Side-chain replacements in a nanobody against a Dps protein

The target is a DNA-binding ferritin-like protein (Dps family) from Nesterenkonia, possibly a single domain of it: MVERKKWFEWLIGSLEQKRQYKQQQARVKQLPASYRQAQEAIQRYLLHRGGISNGEELLQMLEDLTELMERAAADGTSVAEVFGEDPVDFAEEFLANYTDSQWINKEKDRLKKSIDEAVRIENQGNTS

The starting nanobody, numbered sequentially along its chain: EVQLVESGGGLVQTGDSLRLSCAASGSINIAYSMAWFRQAPGKQRELVARVNILDDTEYADFAKVRFTISRDTAKQTVYLQMSSLRPEDTAVYYCAVLRTKGDYWGQGTQVTVSS

All structures and binding effects here are computed, and only experiments could confirm them.

Q: Is Y32→R + I53→E in the nanobody predicted to harm or help the complex?

A: Harm it, compared with the baseline, the best design so far and for now the starting one. Y32 in CDR1 hydrogen-bonds to target D89 and rests against E93, while I53 in CDR2 packs against target L68 and F90. The variant cannot be placed reliably. A charged glutamate probably suits that hydrophobic patch poorly, but either replacement could be responsible.

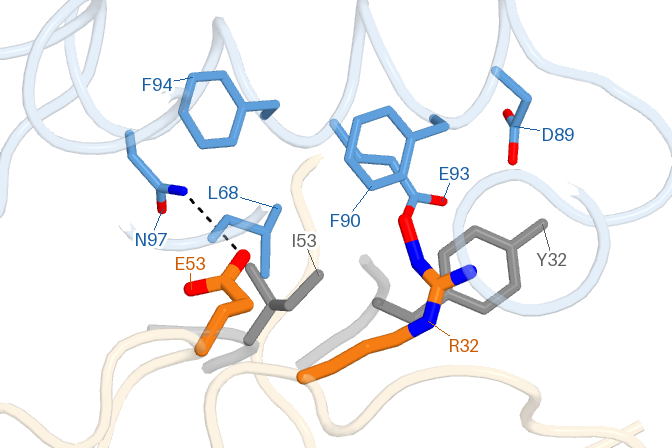
Y32→R + I53→E, with old side chains gray, new ones orange and target residues blue, including L68, D89, F90 and E93. Here and below, any dashes link polar atoms that lie close in one sampled model; the discussion ignores those that don't recur across predictions.

Q: Is predicted binding worse or better with K101→R?

A: Worse. K101 in CDR3 forms a salt bridge with target D89. Arginine keeps the positive charge, yet no dependable binding arrangement emerges, so lysine's reach or smaller tip may matter too.

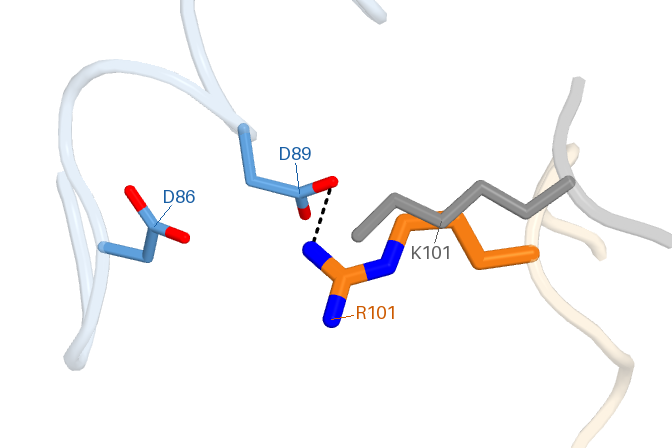
K101→R beside target D86 and D89.

Q: Does N52→S + L54→V give the target a stronger predicted partner?

A: No, a weaker one. In CDR2, N52 hydrogen-bonds to target N97 and L54 lies against target D64. Both new side chains are shorter and may fall short of these partners, but the variant's position is uncertain and the two effects cannot be separated.

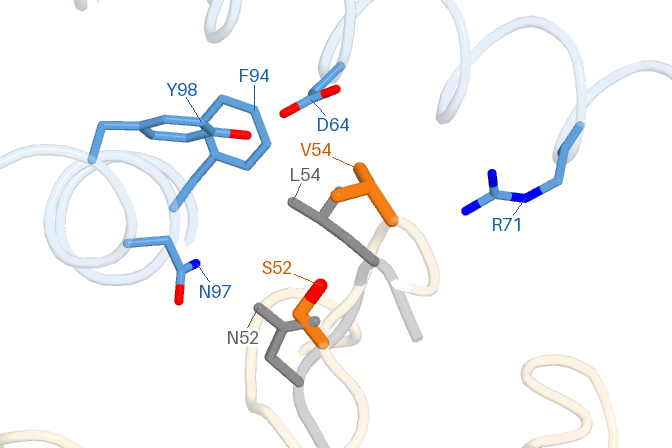
N52→S + L54→V, with target D64, R71, F94, N97 and Y98.

Q: Would A31→T be expected to strengthen the binder's grip?

A: No, it weakens the predicted grip. The methyl group of A31 in CDR1 sits against target F90 and E93. With threonine the model finds no convincing fit, which suggests little room for a branched, more polar side chain.

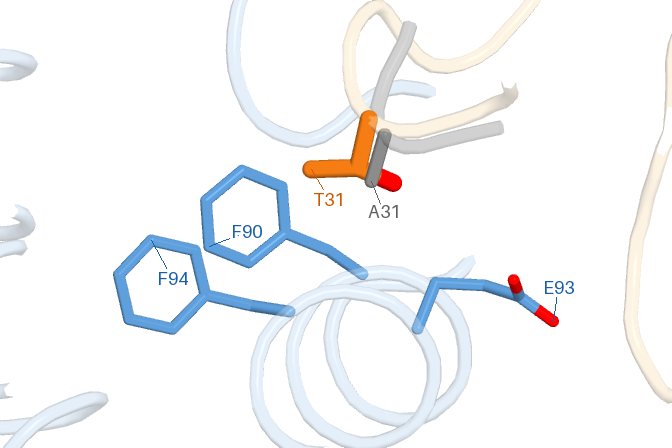
A31→T near target F90, E93 and F94.

Q: In the model, is N29→G harmful or helpful to the complex?

A: Neither; it is roughly neutral, and the baseline stays. N29 in CDR1 hydrogen-bonds to target D89, whereas glycine only grazes the target from E81 to G84. Binder N52 also loses its bond to target N97. However, binder S27 gains packing and a backbone hydrogen bond with target E85, and binder I30 reaches target L68, which may offset the losses.

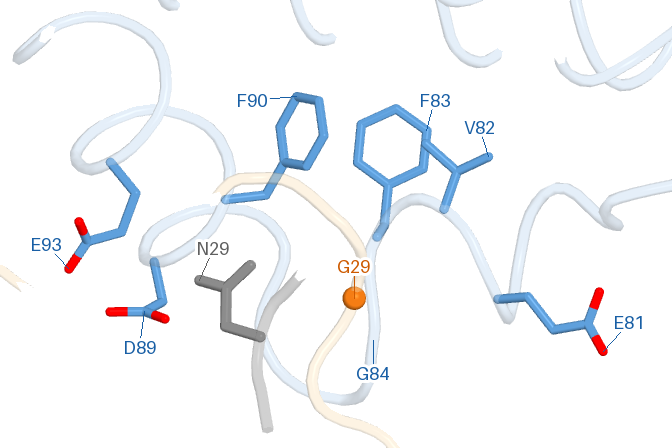
N29→G, with target E81 to G84, D89, F90 and E93.

Q: Is computed binding worse or better with N29→S?

A: Neither; it is about the same, and serine is not kept. The hydrogen bond to target D89 gives way to a faint contact with F90, while binder Y32 now packs against D89. The bond from position 29 appears dispensable.

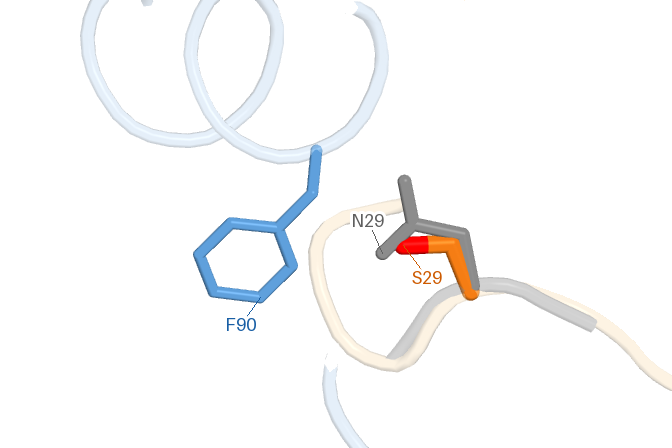
N29→S near target F90, with the old binder laid onto the new pose.

Q: Would N29→D give the target a stronger partner, as modelled?

A: No, a weaker one, with no trustworthy placement. Since glycine and serine are tolerated, losing the hydrogen bond to target D89 is an unlikely explanation. More plausibly, aspartate's negative charge is repelled by target D89 and nearby E93.

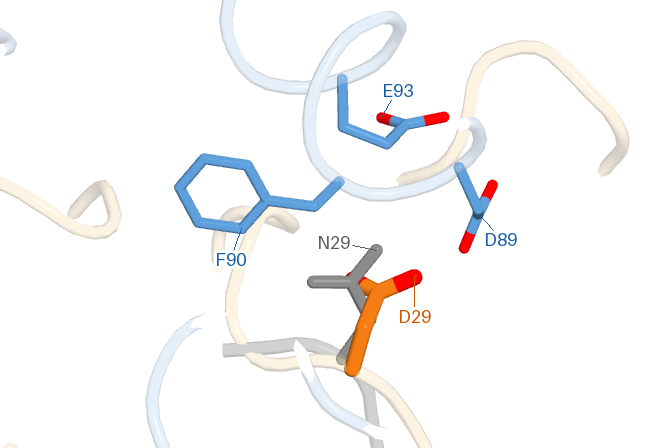
N29→D laid onto the earlier design's pose, beside target D89, F90 and E93.

Q: Would T100→A strengthen the predicted grip?

A: No, it weakens it. T100 in CDR3 packs against target E93 and hydrogen-bonds to it through both backbone and side chain. The variant's contacts are unresolved, but alanine may be too small to cover that glutamate and offers nothing polar in return.

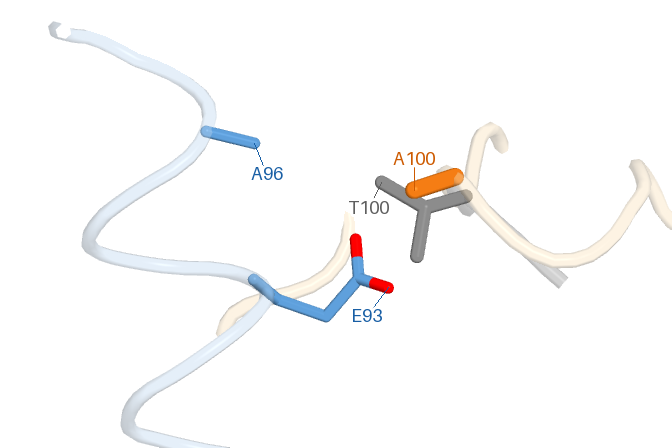
T100→A laid onto the earlier design's pose, near target E93 and A96.

Q: Is N29→Q + T100→K predicted to be harmful or helpful?

A: Helpful, and both replacements enter the baseline. Q29 keeps the hydrogen bond to target D89 and adds packing against F90. K100 gives up threonine's side-chain bond to target E93 but retains the backbone bond and the packing. Glutamine's longer reach and lysine's positive charge on an acidic surface are both plausible benefits, though neither is tested alone.

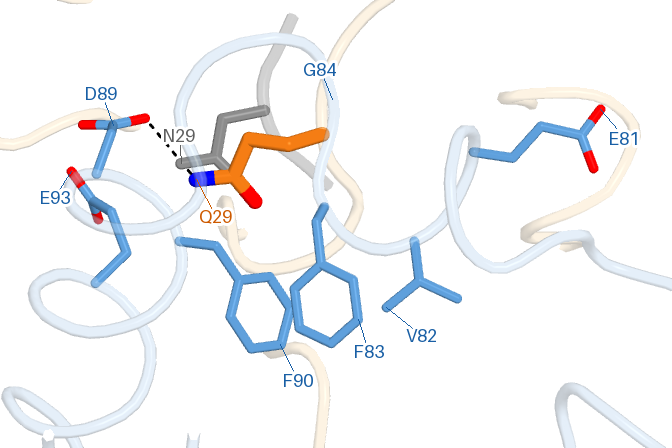
N29→Q, with target E81 to G84, D89, F90 and E93.

Q: Is modelled binding worse or better with D55→W?

A: Much worse. D55 in CDR2 forms a salt bridge with target R71, and with tryptophan the binder has no clear position on the target. The bridge cannot survive, but that need not be the cause: the large ring may crowd the interface or distort the loop.

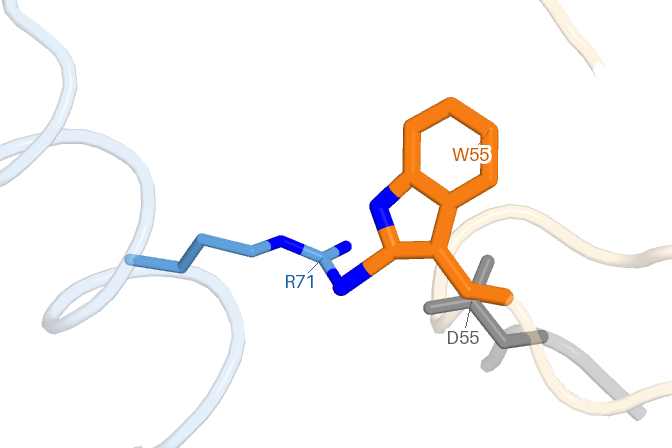
D55→W beside target R71.

Q: Does I30→L + K101→W make a stronger predicted partner for the target?

A: No, a far weaker one that cannot be placed with confidence. I30 in CDR1 packs against target V82, and leucine changes its shape while staying hydrophobic. Tryptophan replaces the lysine paired with target D89. That is the more drastic chemical change, but the pair leaves the cause open.

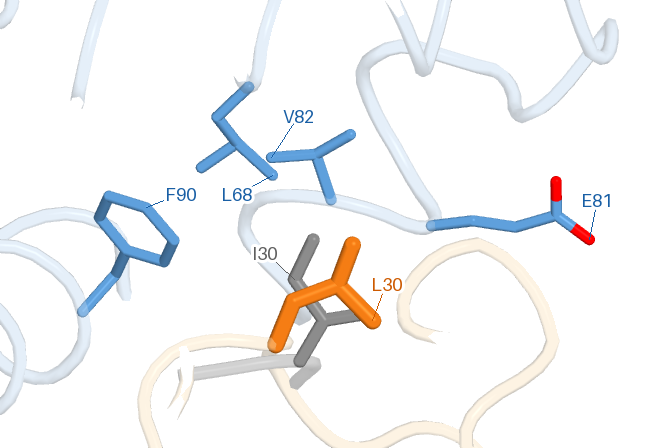
I30→L, with target L68, E81, V82 and F90.

Q: Would S27→R tighten the computed grip?

A: No, it stays roughly where it was, and the baseline is unchanged. S27 in CDR1 has no lasting contact with the target. Arginine hydrogen-bonds to the backbone of target A80 and lies against E81. Meanwhile binder Q29 trades its bond to target D89 for one to the backbone of F83, so the contacts seem to be rearranged without net benefit.

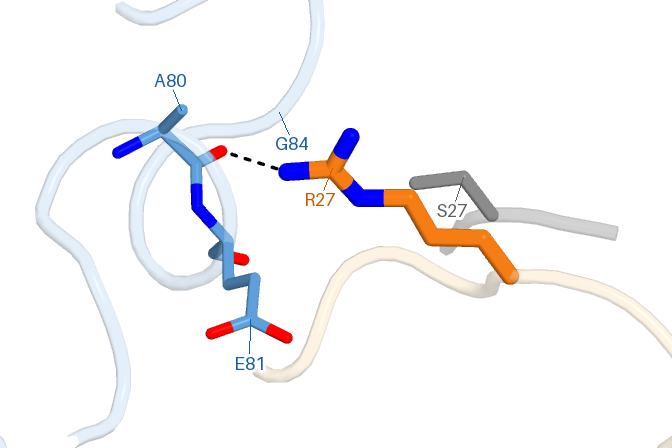
S27→R near target A80, E81 and G84.

Q: Is Y32→A expected to harm or help the complex?

A: Harm it, and badly. In this baseline Y32 hydrogen-bonds to target D89 and packs against both D89 and E93. Alanine has neither the hydroxyl nor the ring, and no reliable complex emerges. The tyrosine probably serves as an anchor.

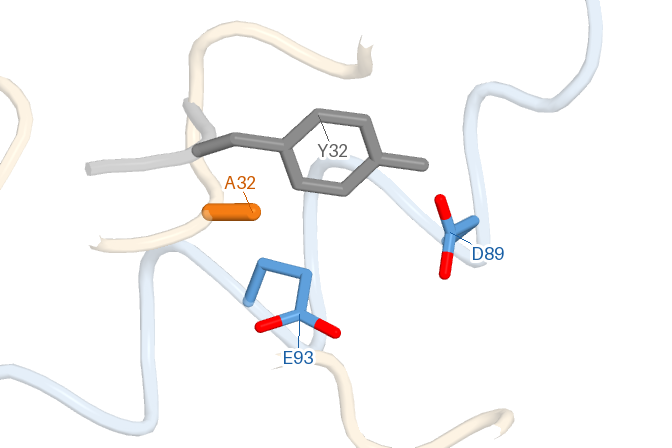
Y32→A beside target D89 and E93.

Q: Is predicted binding worse or better with D55→G?

A: Better, and G55 joins the baseline. The salt bridge with target R71 disappears, and glycine makes no persistent contact of its own. Elsewhere, binder Q29 gains packing against target F83, and binder A31 against target F94. A smaller, more flexible residue may let the nanobody settle more closely. This also points to bulk, rather than the lost bridge, as tryptophan's problem here.

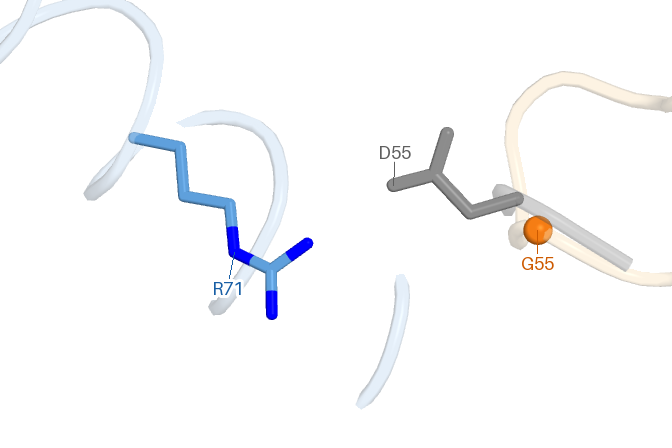
D55→G beside target R71.

Q: Does I53→V offer the target a stronger partner in the model?

A: Yes, a stronger one, and V53 is carried forward. In this baseline I53 packs against target L68, and valine does the same, so the contacts do not explain the gain. Possibly a slightly smaller hydrophobic side chain fits with less strain.

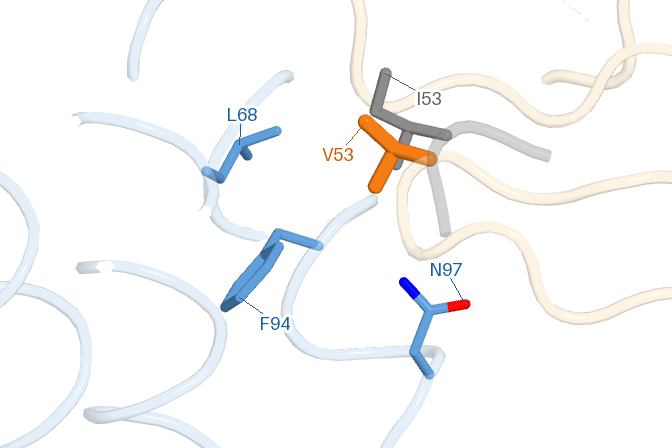
I53→V, with target L68, F94 and N97.

Q: Would L54→Y be predicted to strengthen the grip?

A: No, it weakens it greatly. L54 by now lies against target D64 and N97. With tyrosine the binding arrangement becomes uncertain, perhaps because a long, rigid ring cannot fit the space that leucine occupies.

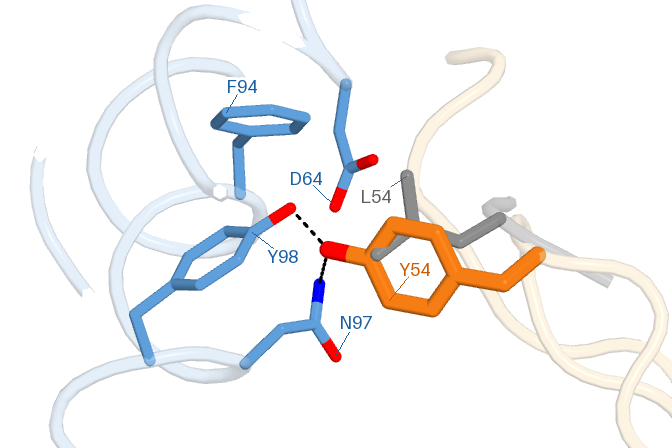
L54→Y among target D64, F94, N97 and Y98.

Q: Is V53→F + K101→N harmful or helpful to the modelled complex?

A: Very harmful, leaving no credible placement. Phenylalanine may overfill the spot where V53 meets target L68, and the short, neutral asparagine cannot reproduce the salt bridge from K101 to target D89. Either or both could account for the loss.

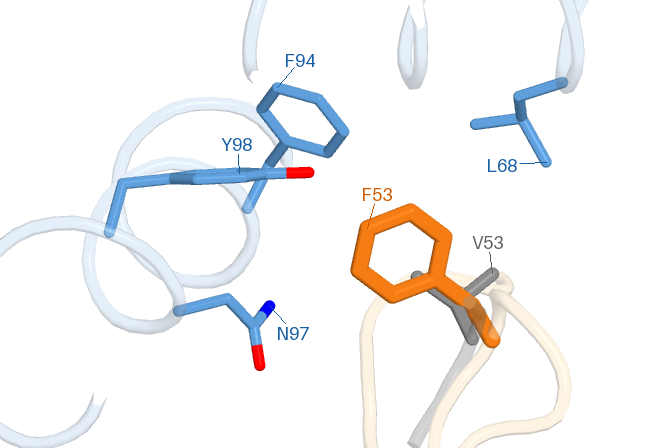
V53→F, with target L68, F94, N97 and Y98.

Q: Is computed binding worse or better with Y32→R alone?

A: Much worse. Arginine might seem a good match for target D89 and E93, but the model cannot settle on a position for this variant. As with alanine, the likely loss is tyrosine's combination of flat packing surface and well-placed hydroxyl. The replacement may also have contributed to the earlier result with I53→E.

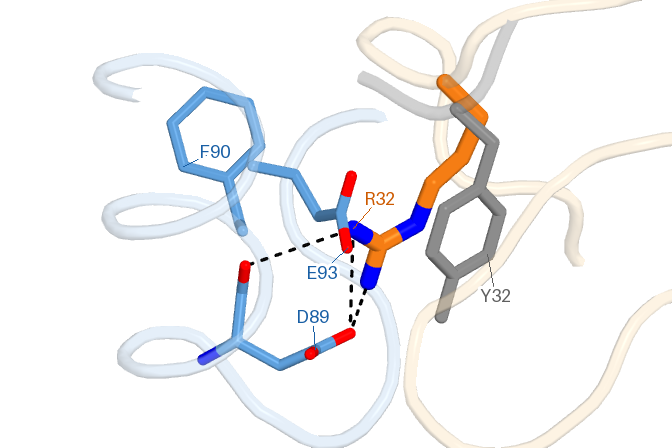
Y32→R beside target D89, F90 and E93.

The best design overall carries N29→Q + I53→V + D55→G + T100→K. It is predicted to bind far better than the starting nanobody, although confidence in its interface is only moderate.

Its sequence: EVQLVESGGGLVQTGDSLRLSCAASGSIQIAYSMAWFRQAPGKQRELVARVNVLGDTEYADFAKVRFTISRDTAKQTVYLQMSSLRPEDTAVYYCAVLRKKGDYWGQGTQVTVSS

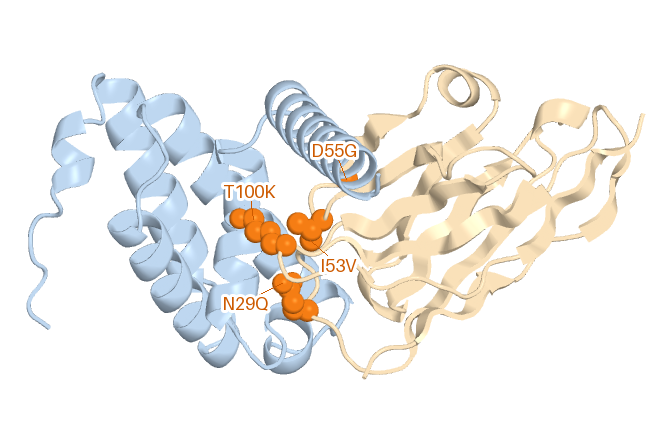
The whole final complex, with the target pale blue, the binder pale orange and the side chains that differ from the start as orange spheres.

Against this largely helical site, the predictions favor a binder that engages the acidic target residues D89 and E93 while fitting compact side chains against the neighboring hydrophobic ones. Binder Y32 and K101 appear central: tyrosine bonds to D89 and packs against both acids, lysine pairs with D89, and arginine substitutes for neither. Position 100 favors more than a methyl group against target E93. Position 29 tolerates small neutral residues, and glutamine there, together with K100, improves predicted binding.

For the rest of the interface, the predictions favor a small A31 against target F90, E93 and F94, and a compact V53 against target L68. Binder I30 meets target L68 and V82, N52 hydrogen-bonds to target N97, and L54 rests against target D64 and N97, though I30 and N52 are only ever replaced in pairs with other residues. At position 55, glycine is preferred to the salt bridge with target R71. The changes to avoid, by these predictions, are a negative charge at 29, enlarging A31, replacing Y32 or K101, and bulky aromatic rings at 54, 55 and possibly 53.